# Reshaping an antibody interface against a bacterial protein

The target was a putative transmembrane protein from Alphaproteobacteria, possibly a single domain of it. The site centred on a loop carrying histidine, arginine and aspartate, flanked by helices and a strand. The binder was an antibody Fv.

Target sequence: MLSALNTARRSDGQGPLVISESLCRAALSHARDLAGQGLVGHRGTDGSTPAMRAPRTGFDGRVLGEVVARAPDHEVSVLRDWLDQPESRAVLLDPQARQMGVARHVTPDGMGWWVLLVGTGGDQG

Starting design: VH: QVQLKESGPGLVAPSQSLSITCTVSGFSLTKQGVHWVRQPPGKGLEWLGIIDTEGVTFYDSALMSRLSISKDNSKSQVFLKMNSLQSTDTAMYYCASTVVKGDGYRTYWGQGTLVTVSA VL: DVLMTQTPLSLPVSLGDQASISCRSSQILHSGNENNFLEWYLQKPGQSPKLLIYKVSTRASGVPDRFSGSGSGTDFTLKISGVEAEDLGVYYCFQSLSLPLTFGGGTQLEIK

Structure prediction before any mutation:
């Protein structure tokens, strides 16, 4: 995921992202919540937003955006679909973004629940 | 039935501390976060802070040195404390919660409690 | 902090008119692929605020379809087609992307 996204970012004239393990853990927690809800969205069942969830796992920067998906597909297909949609493309190509976290949760029916976060100002970036 | 109700002191002297309790029913504080919002008379809404399900707090940048939010999950109570009150802290104080149910957002607000800071 | 600027501050209308309220953020509110982080609240006189619109354009439960939201990036609009007396009050935009969370300054919808 990171390498493919950084290729797309370089092609758009943007700087590269680095992985934040804290953002990955926040992404995984939200992916599990989405699977429990049976739908995609940015609010958790507890009313939380991405900005509230990231600090729970130790991210100390600012969340710039979040993209979500429900798909059984390989991560390359999920990234391509996000980059093809203007709103999710704007999140992934944000000029201010410096860190990312991504996670997939797979439910027993084989469905993938994907969450990707981008942020700036974190310790790892 | 989800309800939030604020209970505060009404009148408080300058330089003293404010304590307001938000009592919730119809949901668990381990499953939903609670926001605090105030509104000075005749003025707009000001977000003060939140305490989340795990007890993590976030505050307004300008007020964070004077604010403290805490909760007691077993009593279904959330507490707002503000130190060093000034007349500009006179406002209606609200607690509120937002949740996702089914495919939509639901937002619940208390009725508010007026706090007047006056000698 | 993200500054949310609403215009106009006061919007006098006749019943049945269309009303339009603008909200501009000081930073781009990045839309996720499923929602945005912009909400609209209505506060009627003497009442607590009520959620009207979330995700830029999604009406909350029980909100009439004469209310519509639109926008992206930093520029957002709430429109009311055919204003009714029950629509009078103060409208606030609200961003939930960046901490601290912030409201706009409010727009008072009132009768001419």
């Amino acid at each position: 995921m990171l390498s493919a996204l950084n290729t797309a970012r370089r092609s758009d004239g943007q700087g590269p992202l680095v992985i934040s393990e804290s953002l990955c853990r926040a992404a995984l927690s939200h992916a599990r919540d989405l699977a429990g809800q049976g739908l995609v969205g940015h609010r958790g069942t507890d009313g939380s937003t991405p900005a509230m969830r990231a600090p729970r796992t130790g991210f100390d920067g600012r969340v710039l955006g979040e993209v979500v998906a429900r798909a059984p597909d390989h991560e390359v297909s999920v990234l391509r679909d996000w980059l093809d949609q203007p709103e999710s493309r704007a999140v992934l190509l944000d000029p201010q973004a410096r860190q990312m976290g991504v996670a997939r949760h797979v439910t027993p029916d084989g469905m993938g629940w994907w969450v990707l976060l981008v942020g700036t100002g974190g310790d790892q970036g | 039935q989800v309800q939030l109700k604020e209970s505060g002191p009404g009148l408080v002297a300058p330089s003293q501390s404010l304590s307001i309790t938000c009592t919730v029913s119809g949901f668990s504080l381990t499953k939903q976060g609670v926001h605090w919002v105030r509104q000075p008379p005749g003025k707009g809404l000001e977000w003060l802070g939140i305490i989340d399900t795990e007890g993590v707090t976030f505050y307004d940048s300008a007020l964070m040195s004077r604010l403290s939010i805490s909760k007691d999950n077993s009593k279904s109570q959330v507490f707002l404390k503000m130190n060093s009150l000034q007349s500009t802290d006179t406002a209606m104080y609200y607690c509120a919660s937002t949740v996702v149910k089914g495919d939509g957002y639901r937002t619940y607000w208390g009725q508010g409690t007026l706090v007047t800071v006056s000698a | 902090d993200v500054l949310m600027t609403q215009t106009p501050l006061s919007l006098p209308v006749s019943l049945g008119d269309q009303a339009s309220i603008s909200c501009r953020s000081s930073q781009i509110l990045h839309s996720g692929n499923e929602n945005n982080f912009l909400e609209w609240y209505l506060q009627k006189p003497g009442q607590s605020p009520k959620l009207l619109i979330y995700k830029v354009s999604t009406r909350a439960s029980g909100v009439p379809d004469r209310f519509s939201g639109s926008g992206s990036g930093t520029d957002f609009t709430l429109k009311i087609s055919g204003v009714e007396a029950e629509d009078l009050g103060v409208y606030y935009c609200f961003q939930s992307l960046s901490l601290p969370l912030t409201f706009g300054g409010g727009t008072q919808l009132e009768i001419k």

Every structure and binding outcome here was computed, with nothing measured at the bench. Binder residues are marked HC (heavy chain) or LC (light chain), unmarked residues belong to the target, and numbering runs sequentially along each chain. Each variant was built on the incumbent, the best design up to that point.

## 1. HC Asp52→Gly + LC Glu34→Leu + LC Leu99→Ile

HC Asp52 formed a salt bridge with Arg56, LC Glu34 lay against Val40 and Val68, and LC Leu99 met Ala51. The variant's predicted interaction lost much of its strength against the incumbent. No reliable pose emerged, so the missing HC carboxylate was only a suspect.

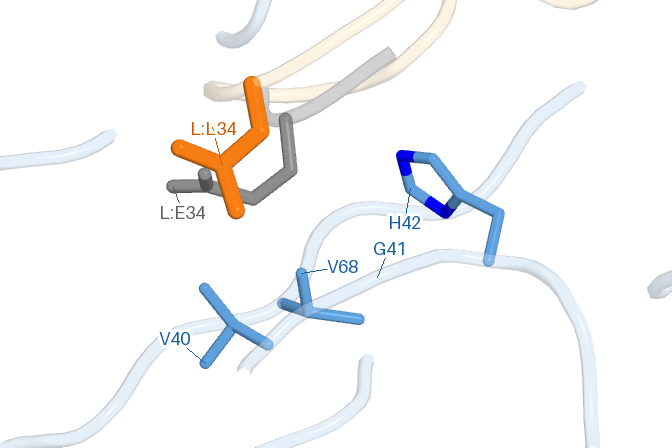
LC Glu34→Leu near Val40 and Val68, with the old side chain gray, the new one orange and target residues blue. Each close-up shows one of several predicted models, with close polar atoms joined by dashes; only those that persist from model to model count as bonds in the text.

## 2. LC Asn35→Ser + LC Leu99→Ser

LC Asn35 grazed Gly41 and His42, while LC Leu99 covered Ala51. With these swaps applied, modelled binding went sharply down. The complex could not be placed with confidence, though serine would offer Ala51 little of leucine's nonpolar surface.

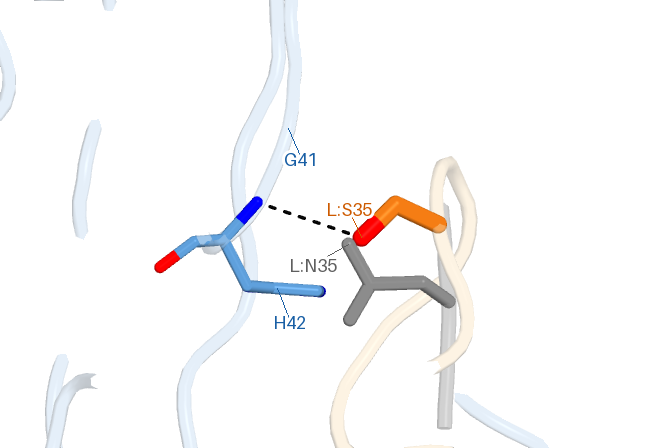
LC Asn35→Ser beside Gly41 and His42.

## 3. HC Gln32→Arg + HC Thr98→Tyr

Both original residues skimmed Asp46, and HC Thr98 also brushed Arg43 and Gly47. Predicted binding afterwards was about the same, and the incumbent stayed. The tyrosine settled against Arg43 and Gly47, apparently for no net benefit, while the arginine hovered by Thr45 and Asp46 without forming a salt bridge.

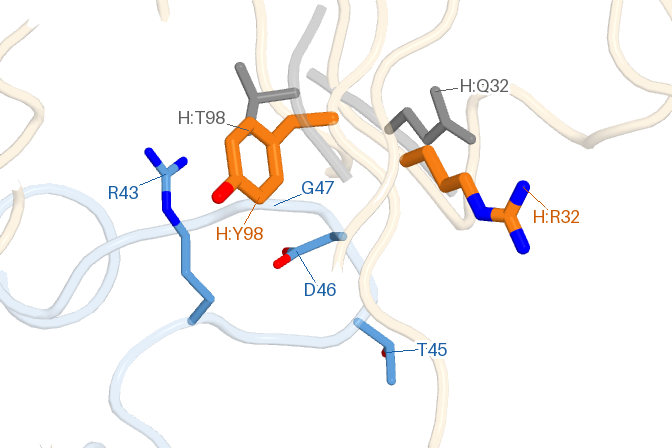
HC Gln32→Arg + HC Thr98→Tyr with Arg43, Thr45, Asp46 and Gly47.

## 4. HC Thr53→Asn + HC Tyr105→His + LC Leu97→Ile

HC Thr53 rested on Asp46 and HC Tyr105 on Arg43, while LC Leu97 just reached Ala51, Val63 and Leu64. The change seemed to hurt badly in the prediction. With no trustworthy pose, the cause stayed open; histidine's smaller ring may have covered Arg43 less well.

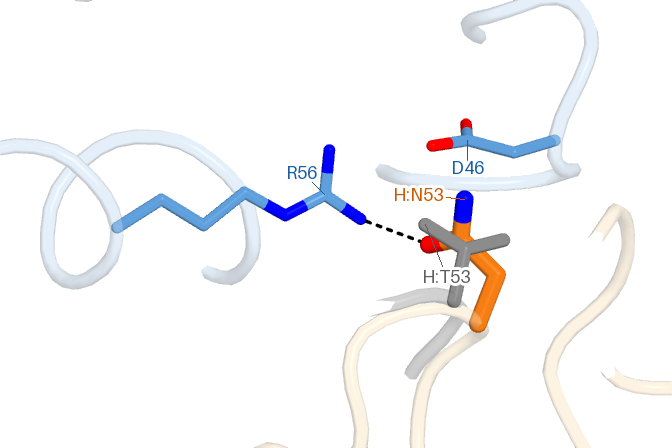
HC Thr53→Asn near Asp46 and Arg56.

## 5. HC Gly102→Tyr + LC His30→Asp + LC Glu39→Tyr

HC Gly102 brushed Leu39, LC His30 brushed Val91, and LC Glu39 made a salt bridge with Arg43. In simulations, this variant bound far less favorably than the incumbent. Its geometry was uncertain, but tyrosine could not have supplied the charge that paired with Arg43.

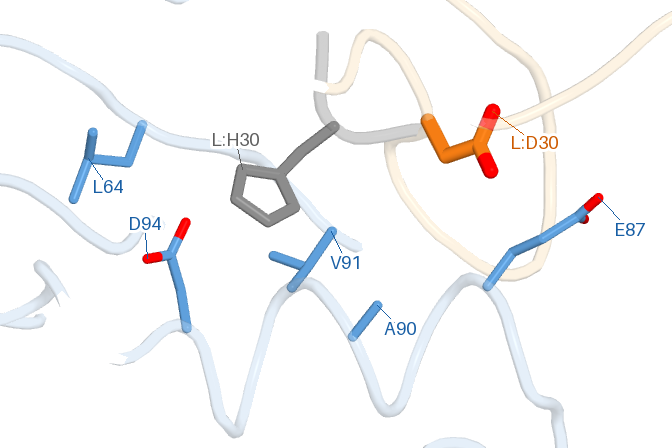
LC His30→Asp near Glu87, Val91 and Asp94.

## 6. LC His30→Arg + LC Ser31→Leu + LC Ser98→His

LC His30 and LC Ser31 made glancing contact with Val91, as LC Ser98 did with Arg62. The computed interaction gained strength, and all three swaps were carried forward.

LC Leu31 nestled against Pro50 and Gly65 and made a backbone-to-backbone hydrogen bond with Glu66. LC Arg30 met Glu87, while LC His98 found no lasting partner. Elsewhere, HC Val100 gained a main-chain hydrogen bond with Thr45, LC Phe37 reached Thr49, and LC Glu34 left Val40. The larger, nonpolar leucine plausibly seated its loop against the target's strand, though no swap was tested alone.

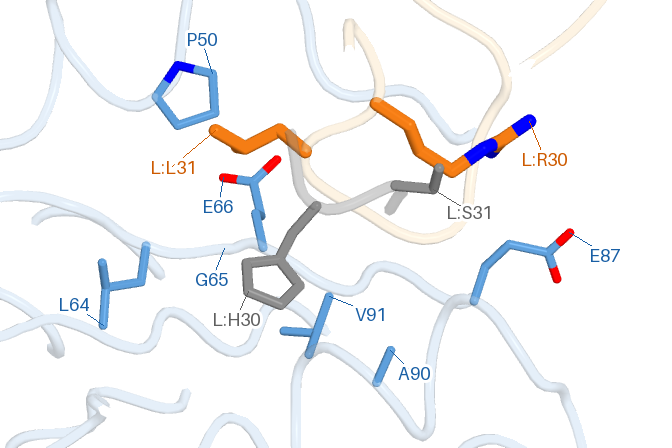
LC His30→Arg + LC Ser31→Leu with Pro50, Gly65, Glu66 and Glu87.

## 7. HC Thr53→Tyr + LC Phe37→Val + LC Ser96→Gln

HC Thr53 sat on Asp46, LC Phe37 lay across His42 and Thr49, and LC Ser96 hydrogen-bonded to Arg43. Once these swaps were made, expected binding fell steeply.

HC Tyr53 touched Asp46 and Arg56, and LC Gln96 kept the hydrogen bond, but LC Val37 had no stable contact. LC Arg30 shifted from Glu87 to Ala90 and Val91. Valine was probably too short to replace the aromatic ring.

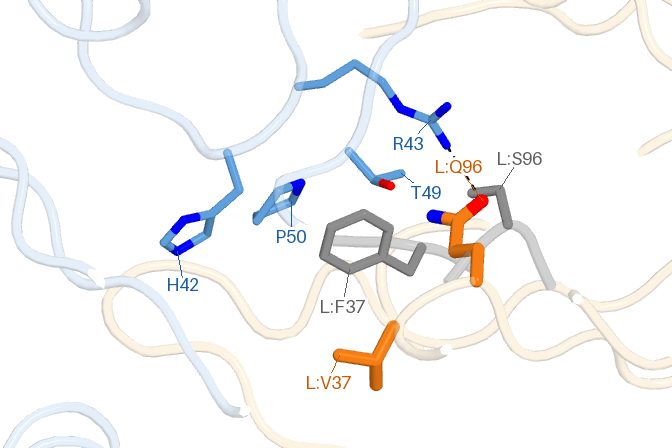
LC Phe37→Val + LC Ser96→Gln with His42, Arg43, Thr49 and Pro50.

## 8. HC Val99→Thr + LC Leu97→Asn

HC Val99 grazed Thr45, and LC Leu97 by now had no persistent contact. Modelled binding after the swaps was stronger, making this variant the incumbent.

HC Thr99 hydrogen-bonded to the Thr45 backbone, while LC Asn97 remained unengaged. HC Val100 let go of Gly44 and Thr45, but LC Arg30 gained Ala90, LC Leu31 gained His42 and LC Phe37 gained Arg43. Threonine offers a hydroxyl within valine's shape, which likely suited this loop, although either swap could have contributed.

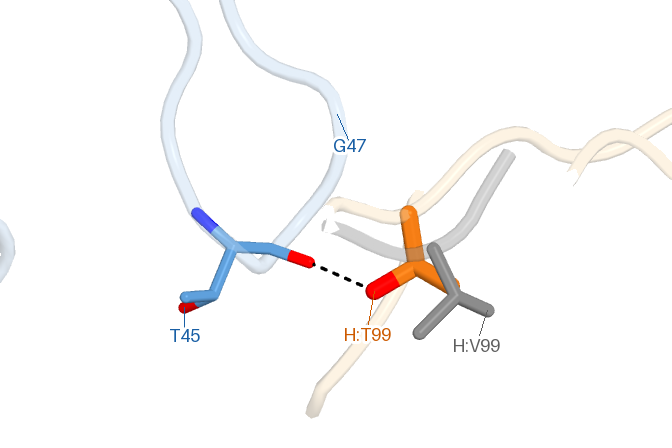
HC Val99→Thr beside Thr45 and Gly47.

## 9. HC Asp52→Ser + HC Thr99→Asn + LC Phe37→Leu

HC Asp52 paired with Arg56, HC Thr99 held the Thr45 backbone, and LC Phe37 spanned His42, Arg43, Thr49 and Pro50. In the model, the change appeared to do great harm. The salt bridge and hydrogen bond vanished, and LC Leu37 retained only Thr49. New packing of LC Glu34 against Val40 and Val68 apparently could not compensate.

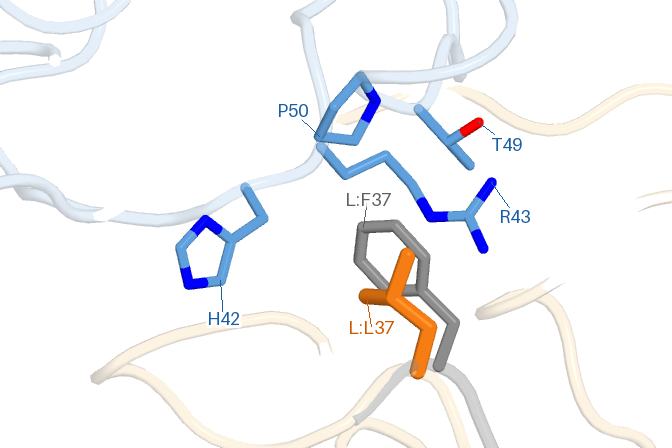
LC Phe37→Leu among His42, Arg43, Thr49 and Pro50.

## 10. HC Lys101→Arg + LC Ser96→Ala

HC Lys101 had no regular partner, whereas LC Ser96 hydrogen-bonded to Arg43. The simulated variant bound about as favorably as the incumbent, which was retained. HC Arg101 stayed free, LC Ala96 merely brushed Arg43 and Thr49, and LC Glu34 picked up Val40. The serine's bond looked dispensable, perhaps because Arg43 had other partners.

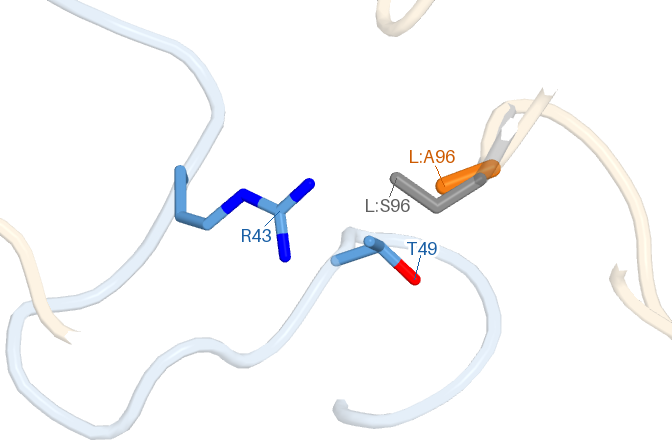
LC Ser96→Ala near Arg43 and Thr49.

## 11. HC Lys31→Arg + HC Ile50→Leu + HC Tyr105→Gly

HC Lys31 skimmed Thr45 and Asp46, HC Ile50 met Met52, and HC Tyr105 both covered and hydrogen-bonded to Arg43. The predicted interaction lost a great deal of strength.

The first two positions kept their contacts, but HC Gly105 disengaged. HC Val100 also left Arg43, and the hydrogen bonds from HC Gly33 to Asp46 and HC Thr99 to Thr45 disappeared. The tyrosine may therefore have braced its neighbours as well.

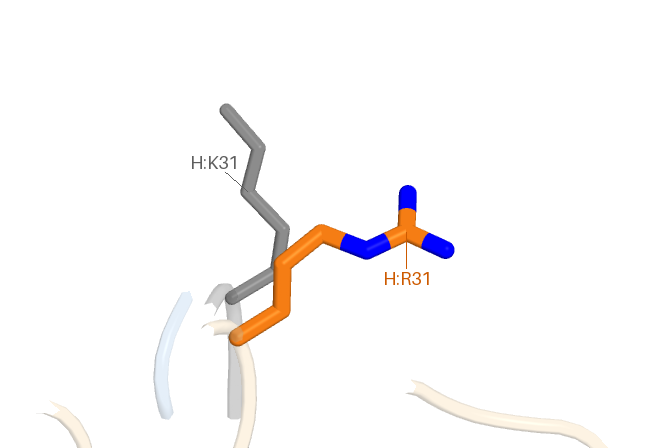
HC Lys31→Arg, with no target residue near enough to draw.

## 12. HC Asp52→Leu + HC Glu54→Asp

Both residues faced Arg56, HC Asp52 through a salt bridge and HC Glu54 through packing. With the pair swapped, computed binding went down. HC Leu52 lay against Met52 and Arg56, and HC Asp54 took over the salt bridge. That handover may explain why the loss was milder than in the other variants lacking HC Asp52.

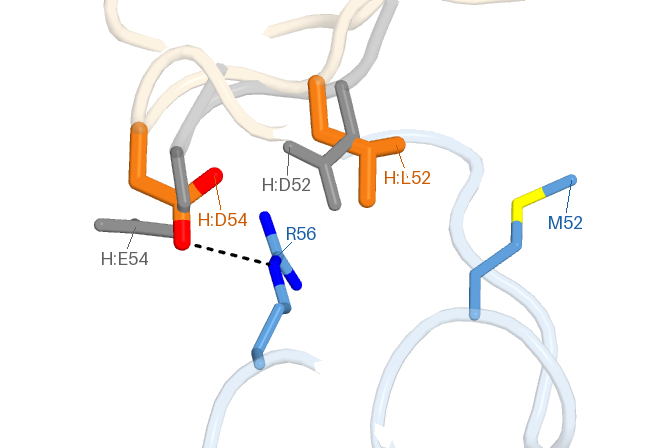
HC Asp52→Leu + HC Glu54→Asp with Met52 and Arg56.

## 13. LC Gly32→Ser + LC Glu39→Ile + LC Leu99→Ile

LC Gly32 lightly touched His42, Glu66, Glu87 and Val91, LC Glu39 paired with Arg43, and LC Leu99 covered Ala51 and Met52. Predicted binding afterwards was much weaker.

LC Ile99 preserved its packing, but LC Ile39 lost the salt bridge. LC Ser32 pressed on His42, while the backbone hydrogen bonds from LC Asn33 and LC Glu34 to that histidine broke. Either the lost charge or the disturbed loop could have been responsible.

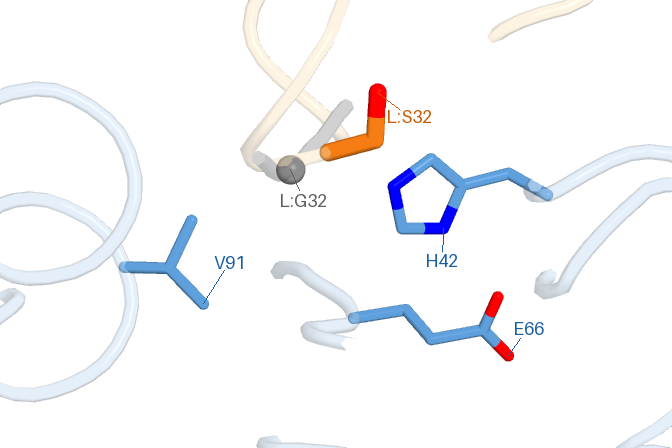
LC Gly32→Ser near His42, Glu66 and Val91.

## 14. LC Gly32→Arg + LC Glu34→Leu + LC Leu101→Met

LC Gly32 had those same light contacts, LC Glu34 held His42 by packing and a backbone hydrogen bond, and LC Leu101 rested on Met52. The change seemed to hurt modelled binding severely.

LC Arg32 only grazed Glu87 and Val91, LC Leu34 came away, and LC Met101 scarcely reached Met52. LC Leu31 also lost His42 and its bond to Glu66, suggesting that the altered loop no longer fitted.

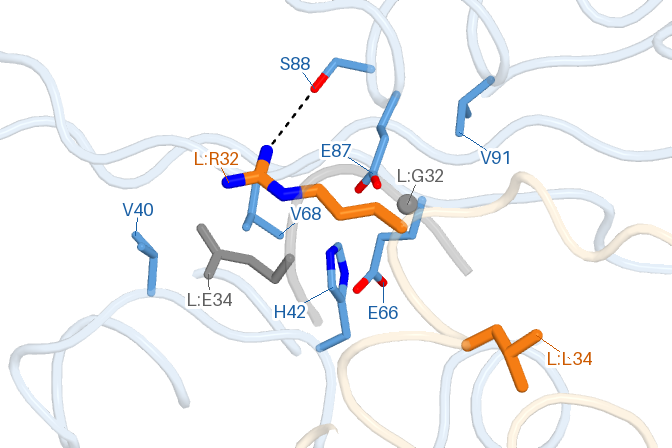
LC Gly32→Arg + LC Glu34→Leu with His42, Glu66, Glu87 and Val91.

## 15. HC Val100→Pro + HC Tyr105→Phe + LC Phe37→Ala

All three original residues lay against Arg43, with LC Phe37 also covering His42, Thr49 and Pro50. In simulations, the variant bound far less favorably than the incumbent.

HC Phe105 touched Arg43, Gly44 and Thr45 but lacked tyrosine's hydrogen bond. HC Pro100 moved onto Thr45, HC Thr99 lost its bond there, and LC Ala37 hardly reached Arg43. Together, the swaps probably loosened the enclosure around that arginine.

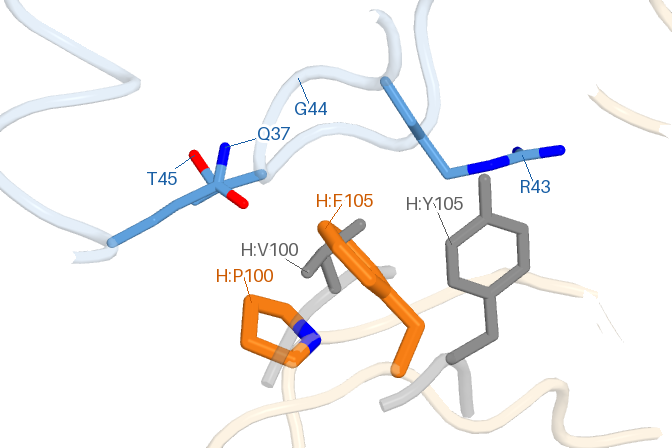
HC Val100→Pro + HC Tyr105→Phe with Arg43, Gly44 and Thr45.

## The resulting design

The best design was variant 8, carrying HC Val99→Thr + LC His30→Arg + LC Ser31→Leu + LC Leu97→Asn + LC Ser98→His. It was predicted to bind far better than the start, with a confidently modelled interface.

Final design: VH: QVQLKESGPGLVAPSQSLSITCTVSGFSLTKQGVHWVRQPPGKGLEWLGIIDTEGVTFYDSALMSRLSISKDNSKSQVFLKMNSLQSTDTAMYYCASTTVKGDGYRTYWGQGTLVTVSA VL: DVLMTQTPLSLPVSLGDQASISCRSSQILRLGNENNFLEWYLQKPGQSPKLLIYKVSTRASGVPDRFSGSGSGTDFTLKISGVEAEDLGVYYCFQSNHLPLTFGGGTQLEIK

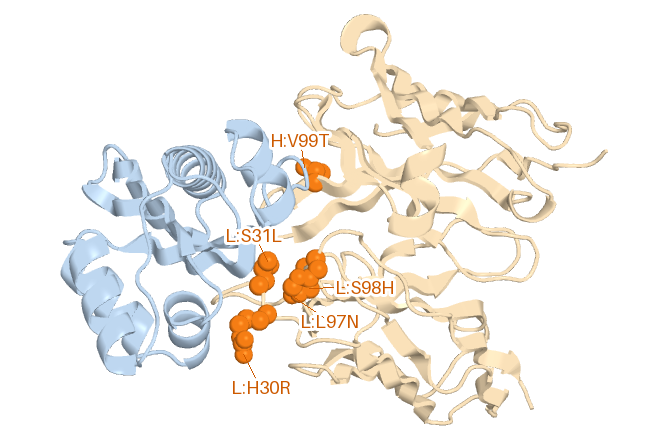
The whole final complex, with the target pale blue, the binder pale orange and side chains differing from the start as orange spheres.

## What this target wants

The predictions favored an acidic partner for each contacted arginine: LC Glu39 for Arg43 and HC Asp52 for Arg56. They also favored aromatic rings around Arg43, at HC Tyr105 and LC Phe37. Nonpolar HC Ile50, HC Phe58, LC Leu99 and LC Leu101 covered the Met52 patch.

Both predicted gains came with new hydrogen bonds to target backbone, pointing to a small hydroxyl side chain at HC position 99 and a leucine at LC position 31, alongside LC Arg30. Since swaps always came in groups, these assignments remain inferences. On that footing, the models argued against neutralizing either acid, shrinking either ring at Arg43, or adding a side chain at LC Gly32.